Client: The target is an IseA DL-endopeptidase inhibitor family protein from the Bacteroidota/Chlorobiota group, or possibly one domain of it: MRFCTRYYAIIALLATIAACKEPSLGQGEAEEGKIPQDAVVEILTEGGKLYWGISAMRGTETTTLNGVQMALLDPSKIPSMKALRQQLSGVFTNHAIDSLIVDLGIKESAGKLWIPAADPGDVSVYEDADVTQSVERGDTVLVTVDVPLGDSGQSDLRGVRLVRVGNDWRIDNNPFTDVETADDEPSD

The starting design is a 66-residue minibinder: NIKRFKFLLPIEYKGDLHFLLVKVKFEGDKISLKLYSKDDIDLEEVKKIYRDELIKIAYKIYEKMQ

This is the structural model for those sequences.
């Protein structure tokens, strides 16, 4: 039983209740602005492949930038910052791409792209993600998902911000890193 | 005696949607909340606006842990 699958967005729930006046049974099943859950999982899966797949684009050259060992992103695969952003733009907004570049630690130096040499281990199974909440405002949807961590029987809770661009959706945040940045104890 | 958990909550703040991570600690009857967001929003103001709702959600989760 999943006690955390219930929506805990009372504020957003109240707004949803006011907007979702009882569509009668037998009315058209298409709710305006609702993104299908399988579309969320599909875009998250493709985004995850792109985000974590950048590690496979490392070349052999290394350097040290500000005390961090960096690997060259292979120019035959990613020849420029423009090319990197273009590869990501099919799934991510420009706002999200800015966040992804920062979180991946990608730096431009001497006309080259560098990424930290340490290869992060990711065991998330995005194609098996379970959508637990979906809250919409205009052309923006916030979705919470449970993402399985390999075969461990455990999962990770992630937030995905989606924005409508024409007839498509784009990811507008970095859902591939934790929100939590400190292990502080709660206070009164 | 001490129970800890967290939840991720979409909220509306200043005309936009944000993810709010809420870390909860129960010490007997005492409840403590710590809020996090990747967005650059005023978490003290968010806590002030939403405290009663966050506590209500936290108690619902706590009841299910029994």
């Amino acid at each position: 039983m999943r006690f955390c699958t219930r929506y805990y967005a009372i504020i957003a729930l109240l707004a949803t209740i006011a907007a979702c006046k009882e569509p009668s049974l037998g009315q058209g099943e298409a709710e305006e602005g609702k993104i299908p859950q399988d579309a969320v999982v599909e875009i998250l899966t493709e985004g995850g492949k792109l985000y974590w797949g950048i590690s496979a684009m490392r070349g052999t050259e290394t350097t040290t930038l500000n005390g961090v060992q960096m690997a060259l992103l292979d120019p035959s695969k990613i020849p420029s910052m423009k090319a990197l952003r273009q590869q990501l733009s099919g799934v991510f907004t420009n706002h999200a791409i800015d966040s992804l570049i920062v979180d991946l630690g990608i730096k431009e130096s001497a006309g080259k792209l560098w990424i930290p040499a340490a290869d992060p281990g990711d065991v998330s199974v995005y194609e098996d993600a379970d959508v637990t909440q979906s809250v919409e405002r205009g052309d923006t949807v916030l979705v919470t998902v449970d993402v399985p961590l390999g075969d461990s029987g455990q999962s990770d809770l992630r937030g995905v911000r989606l924005v409508r661009v024409g007839n498509d959706w784009r990811i507008d945040n970095n859902p591939f890193t934790d929100v939590e940045t400190a292990d502080d104890e709660p206070s009164d | 005696n001490i129970k800890r958990f967290k939840f991720l909550l979409p909220i509306e703040y200043k005309g936009d949607l944000h993810f709010l991570l809420v870390k909860v600690k129960f010490e007997g009857d005492k409840i403590s909340l710590k809020l996090y967001s990747k967005d650059d929003i005023d978490l003290e103001e968010v806590k002030k606006i939403y405290r009663d709702e966050l506590i209500k959600i936290a108690y619902k989760i706590y009841e299910k842990m029994q």

Where do they meet?

Consultant: The binder's first two strands lay L8, P10, L17 and F19 against target strands carrying V135, L142, T144 and L157. Binder R4, K6 and K23 form salt bridges with the target's acidic tail, at E180 and E185. All structures and outcomes here are computed predictions, untested by experiment.

Client: Does the R4->Y variant bind more tightly than the starting design?

Consultant: No, it is predicted to bind about as tightly. On the first strand, arginine's salt bridge to target E185 gives way to a hydrogen bond and packing with the same residue, and the pose shifts. The new contacts may offset the lost charge pair. R4 stays.

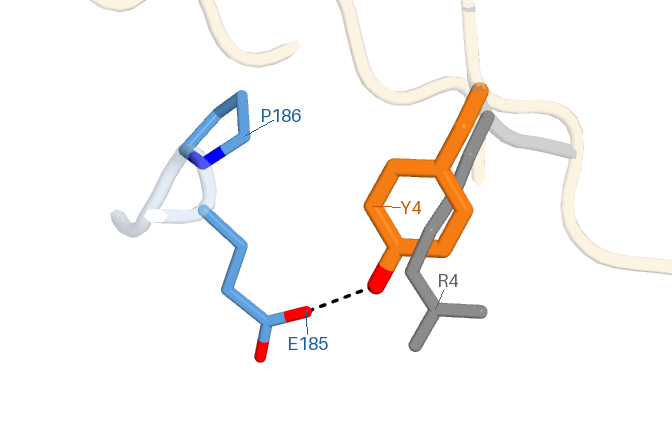
R4->Y beside target E185 and P186, with the old side chain gray, the new one orange and target residues blue. Dashes in these pictures mark polar contacts in a single prediction; the description keeps to bonds found in a majority of the models.

Client: Is K6->Y likely to hurt the interaction?

Consultant: Yes, it is predicted to hurt badly. K6, also on the first strand, forms a salt bridge with target E180, and with tyrosine the binder has no reliable placement. Positive charge seems to matter more here than at position 4. K6 stays.

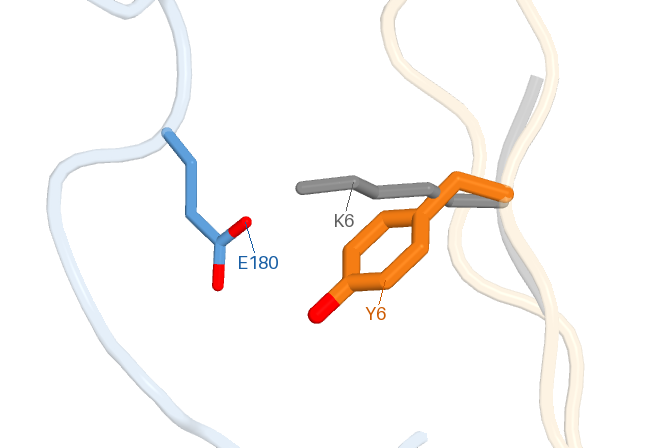
K6->Y near target E180, with the variant laid onto the earlier pose.

Client: With L9->T, would the binder hold on more firmly?

Consultant: Yes, more firmly, by prediction. Leucine on the first strand only grazes target Q133, whereas threonine hydrogen-bonds to the backbone of target L25. Binder F19 gains packing against target R161, and binder K23 and K47 bond to the tail's backbone. A small polar group probably makes better use of this position. This becomes the current lead.

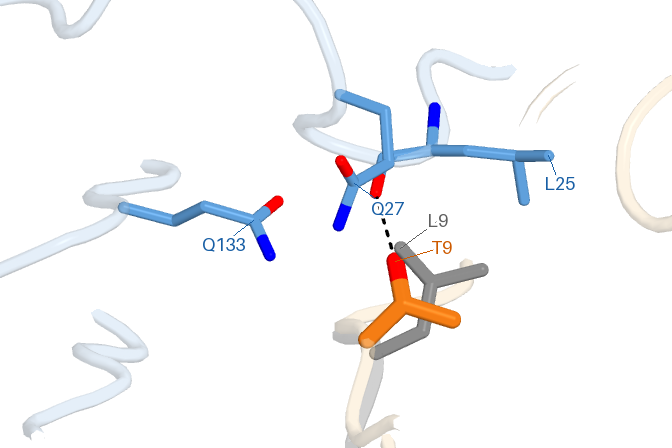
L9->T with target L25, Q27 and Q133, the old binder laid onto the new pose.

Client: Gain, loss or no change from S32->V?

Consultant: Essentially no predicted change. Serine on the third strand rests against target P186 and S187, while valine finds no lasting partner. The pose shifts and other tail contacts go, including binder R4's salt bridge, which suggests these contacts are dispensable. The substitution is not kept.

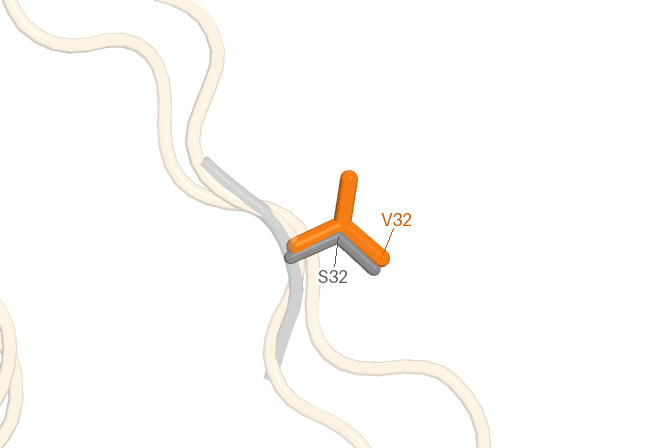
S32->V, with the old binder laid onto the new pose and no target residue close enough to draw.

Client: What is the verdict on T9->V + P10->E: tighter, looser or the same?

Consultant: Far looser in the prediction, with no dependable pose. Valine lacks a hydroxyl for bonding to target L25, and glutamate brings charge to where proline meets target V135, L142 and T144. Either could be costly, and this step cannot separate them. Both are dropped.

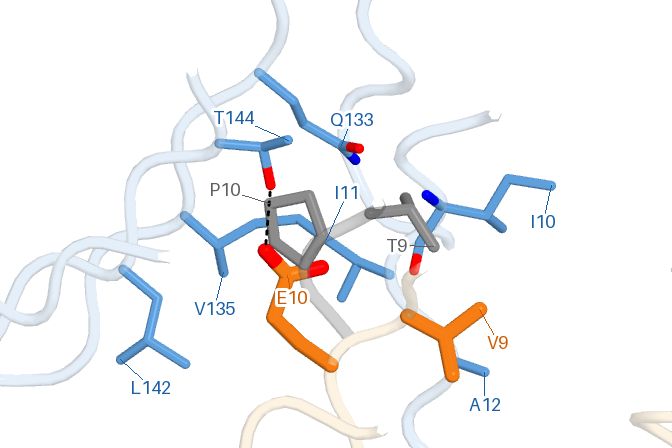
T9->V + P10->E with target residues including Q133, V135, L142 and T144.

Client: Does K30->R + I57->L bind more tightly than the current lead?

Consultant: No, less tightly, as modelled. Position 30, on the third strand, has no stable contact either way. In the helix, residue 57 moves from target L25 and Q27 to target Y7. The binder shifts, and its I11, Y50 and E53 all leave target L25, which may explain the loss. Neither substitution is kept.

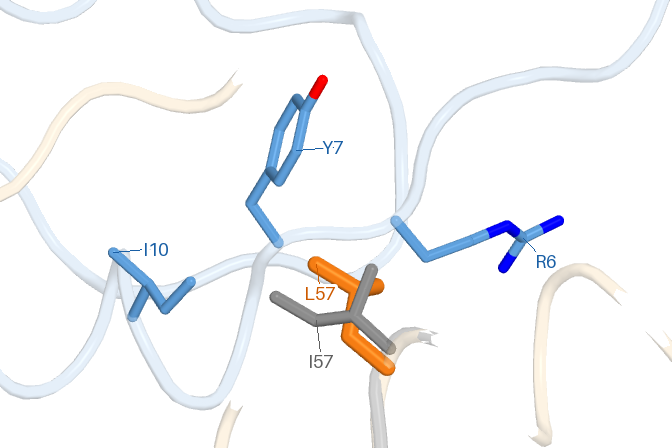
I57->L with target R6, Y7 and I10, the old binder laid onto the new pose.

Client: Is F19->L + K34->R likely to hurt?

Consultant: Yes, severely: the prediction gives no trustworthy pose. F19, on the second strand, spans target L142 to T144 and G159 to R161, while K34, on the third, touches target P186. Leucine may be too small to replace that ring, though arginine could share the blame. The current lead stands.

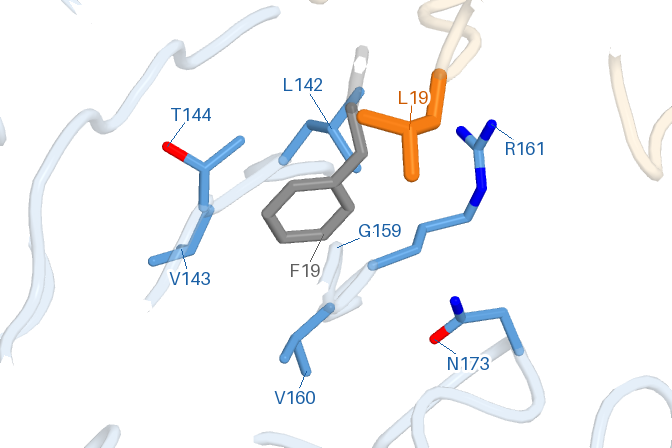
F19->L with target residues including L142, T144, G159 and R161.

Client: Would S32->D + L54->F give a firmer hold?

Consultant: No, a weaker one is expected. Aspartate gives up serine's packing against target P186 and S187, and phenylalanine in the helix gives up leucine's against target L25. The pose moves too. An acid may be unwelcome beside the acidic tail, or the ring may be too bulky. Both are discarded.

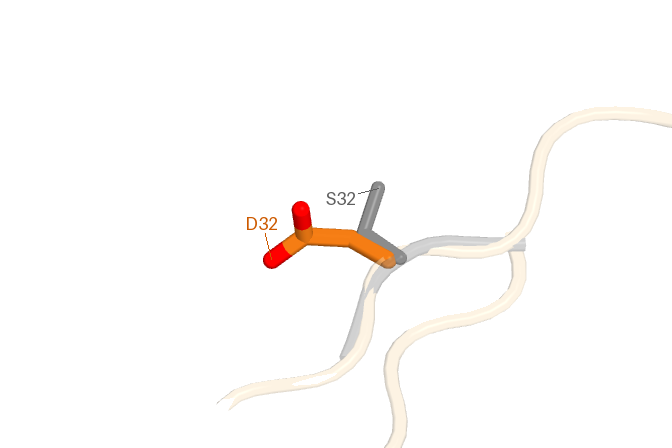
S32->D, with the old binder laid onto the new pose and no target residue near enough to show.

Client: Gain, loss or no change from P10->K + Y50->N?

Consultant: A large predicted loss, with no convincing placement. Lysine puts charge at proline's largely nonpolar patch around target V135 and L142, and asparagine removes a helix ring that lies against target P23 and L25. Either might be responsible, and neither is kept.

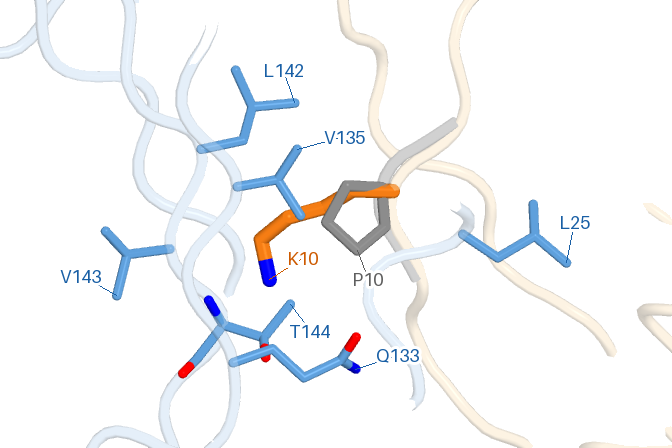
P10->K near target V135, L142 and T144, with the variant laid onto the earlier pose.

Client: Is K34->F tighter, looser or the same?

Consultant: Looser, as computed. Phenylalanine still touches target P186, but binder K25 and S32 lose their packing there, and binder K47 loses its bond to the backbone of target S187. The rigid ring may crowd its neighbours off the tail. K34 stays.

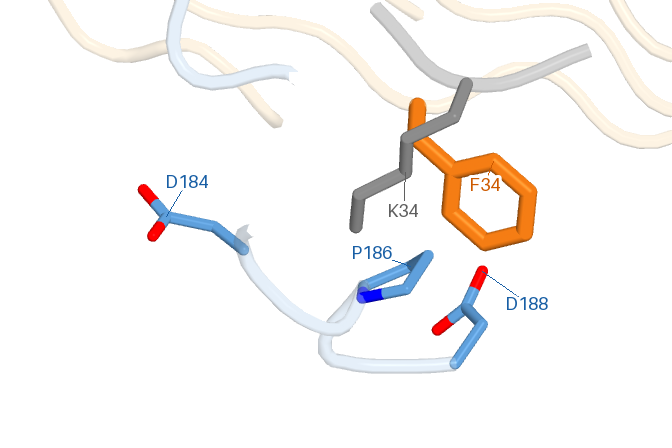
K34->F with target D184, P186 and D188.

Client: Does the E45->D variant bind more tightly?

Consultant: No, predicted binding is about the same. Neither acid has a lasting target partner from this helix position, which may be why shortening it matters little, although the pose shifts and binder Y50 trades target L25 for target I10. E45 stays.

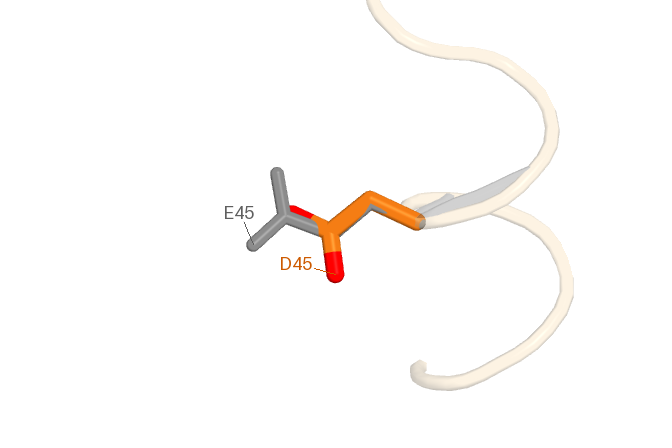
E45->D, with the old binder laid onto the new pose and no target residue within drawing range.

Client: Is L8->M + E53->A likely to hurt?

Consultant: No, it is predicted to help. Methionine keeps leucine's packing against target T144, L157 and R158, though the backbone bond to target Q133 goes. In the helix, residue 53 moves from target L25 to S24. As the pose shifts, the backbones of binder P10 and E12 bond to target Q27 and L25 respectively. A more flexible side chain or a trimmed helix surface may allow that fit. Both enter the current lead.

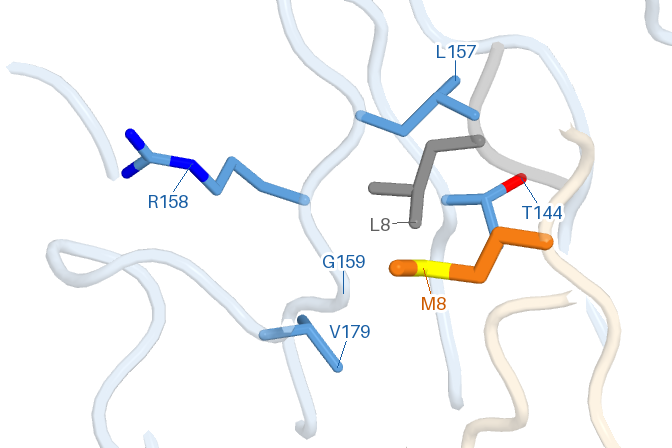
L8->M with target T144, L157, R158, G159 and V179.

Client: With P10->I + K56->E, would the binder hold on more firmly?

Consultant: Yes, more firmly, as modelled. Isoleucine keeps proline's contacts with target V135 and L142 and adds Q133 and T144, while the binder shifts and gives up those backbone bonds to Q27 and L25. Helix position 56 has no persistent contact either way. Isoleucine, nonpolar and well suited to a strand, plausibly fills the patch better, but its effect is not isolated. Both are carried forward.

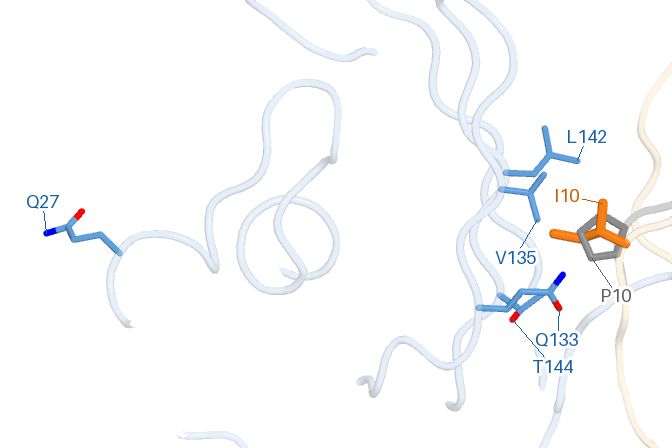
P10->I with target Q27, Q133, V135, L142 and T144.

Client: Gain, loss or no change from S37->R + K47->Y?

Consultant: A large computed loss. In a binder loop, serine only brushes target V179, while arginine forms a salt bridge with target D183. Tyrosine in the helix loses lysine's faint contact with target S187 and D188. The pose shifts, and binder R4 and K25 lose their salt bridges to target E185, so the new pairing may come at the expense of the wider hold on the tail. Neither is kept.

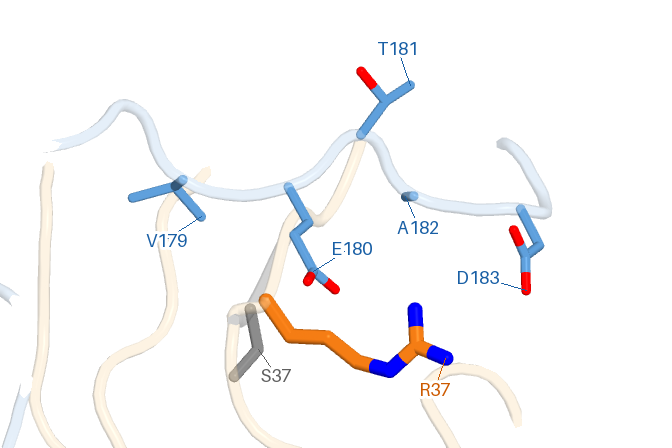
S37->R with target V179 through D183, the old binder laid onto the new pose.

Client: And the verdict on L17->R?

Consultant: Far looser by prediction, with no reliable pose. Leucine on the second strand lies against target R137 and L142. Arginine would probably spoil that packing and set like charges side by side. L17 stays.

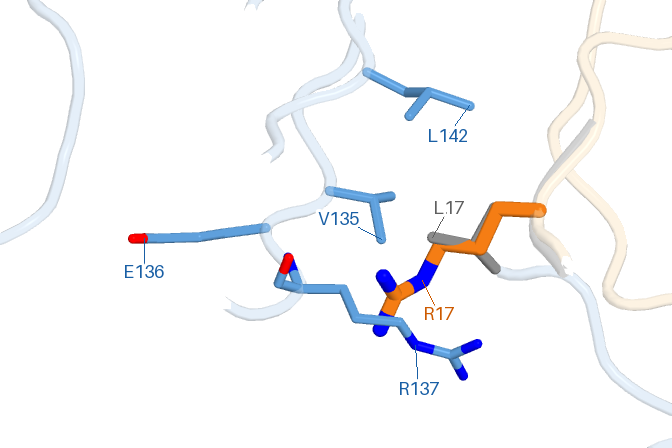
L17->R with target V135, E136, R137 and L142, the variant laid onto the earlier pose.

Client: Which design comes out best?

Consultant: The one carrying L8->M + L9->T + P10->I + E53->A + K56->E. It is predicted to bind far better than the start, with a confidently modelled interface: NIKRFKFMTIIEYKGDLHFLLVKVKFEGDKISLKLYSKDDIDLEEVKKIYRDALIEIAYKIYEKMQ

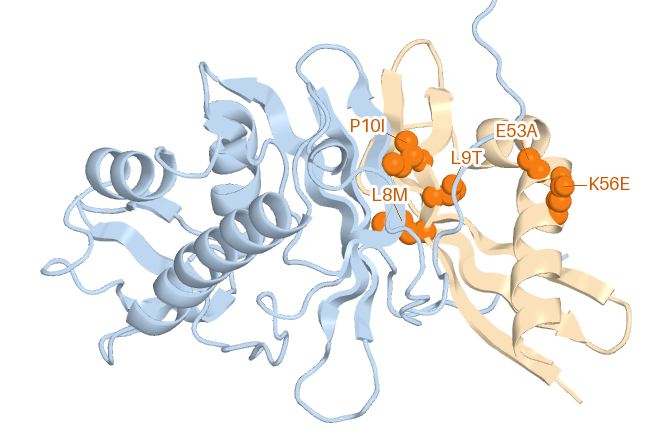
The whole final complex, with the target pale blue, the binder pale orange and side chains that differ from the start as orange spheres.

Client: So what does this target want from a binder?

Consultant: The predictions favor a nonpolar strand face, with binder M8, I10, L17 and the aromatic F19 covering the target around V135, L142, T144 and L157, and a small polar threonine at position 9. They also favor positive side chains facing the acidic tail, especially binder K6 against target E180, accompanied by binder K23 and K25. Binder positions 4, 32 and 45 tolerate tyrosine, valine and aspartate respectively.

They argue against tyrosine at binder position 6, arginine at 17 and phenylalanine at 34. Charge at 10 and a smaller side chain at 19 also look risky, though that evidence comes only from paired substitutions.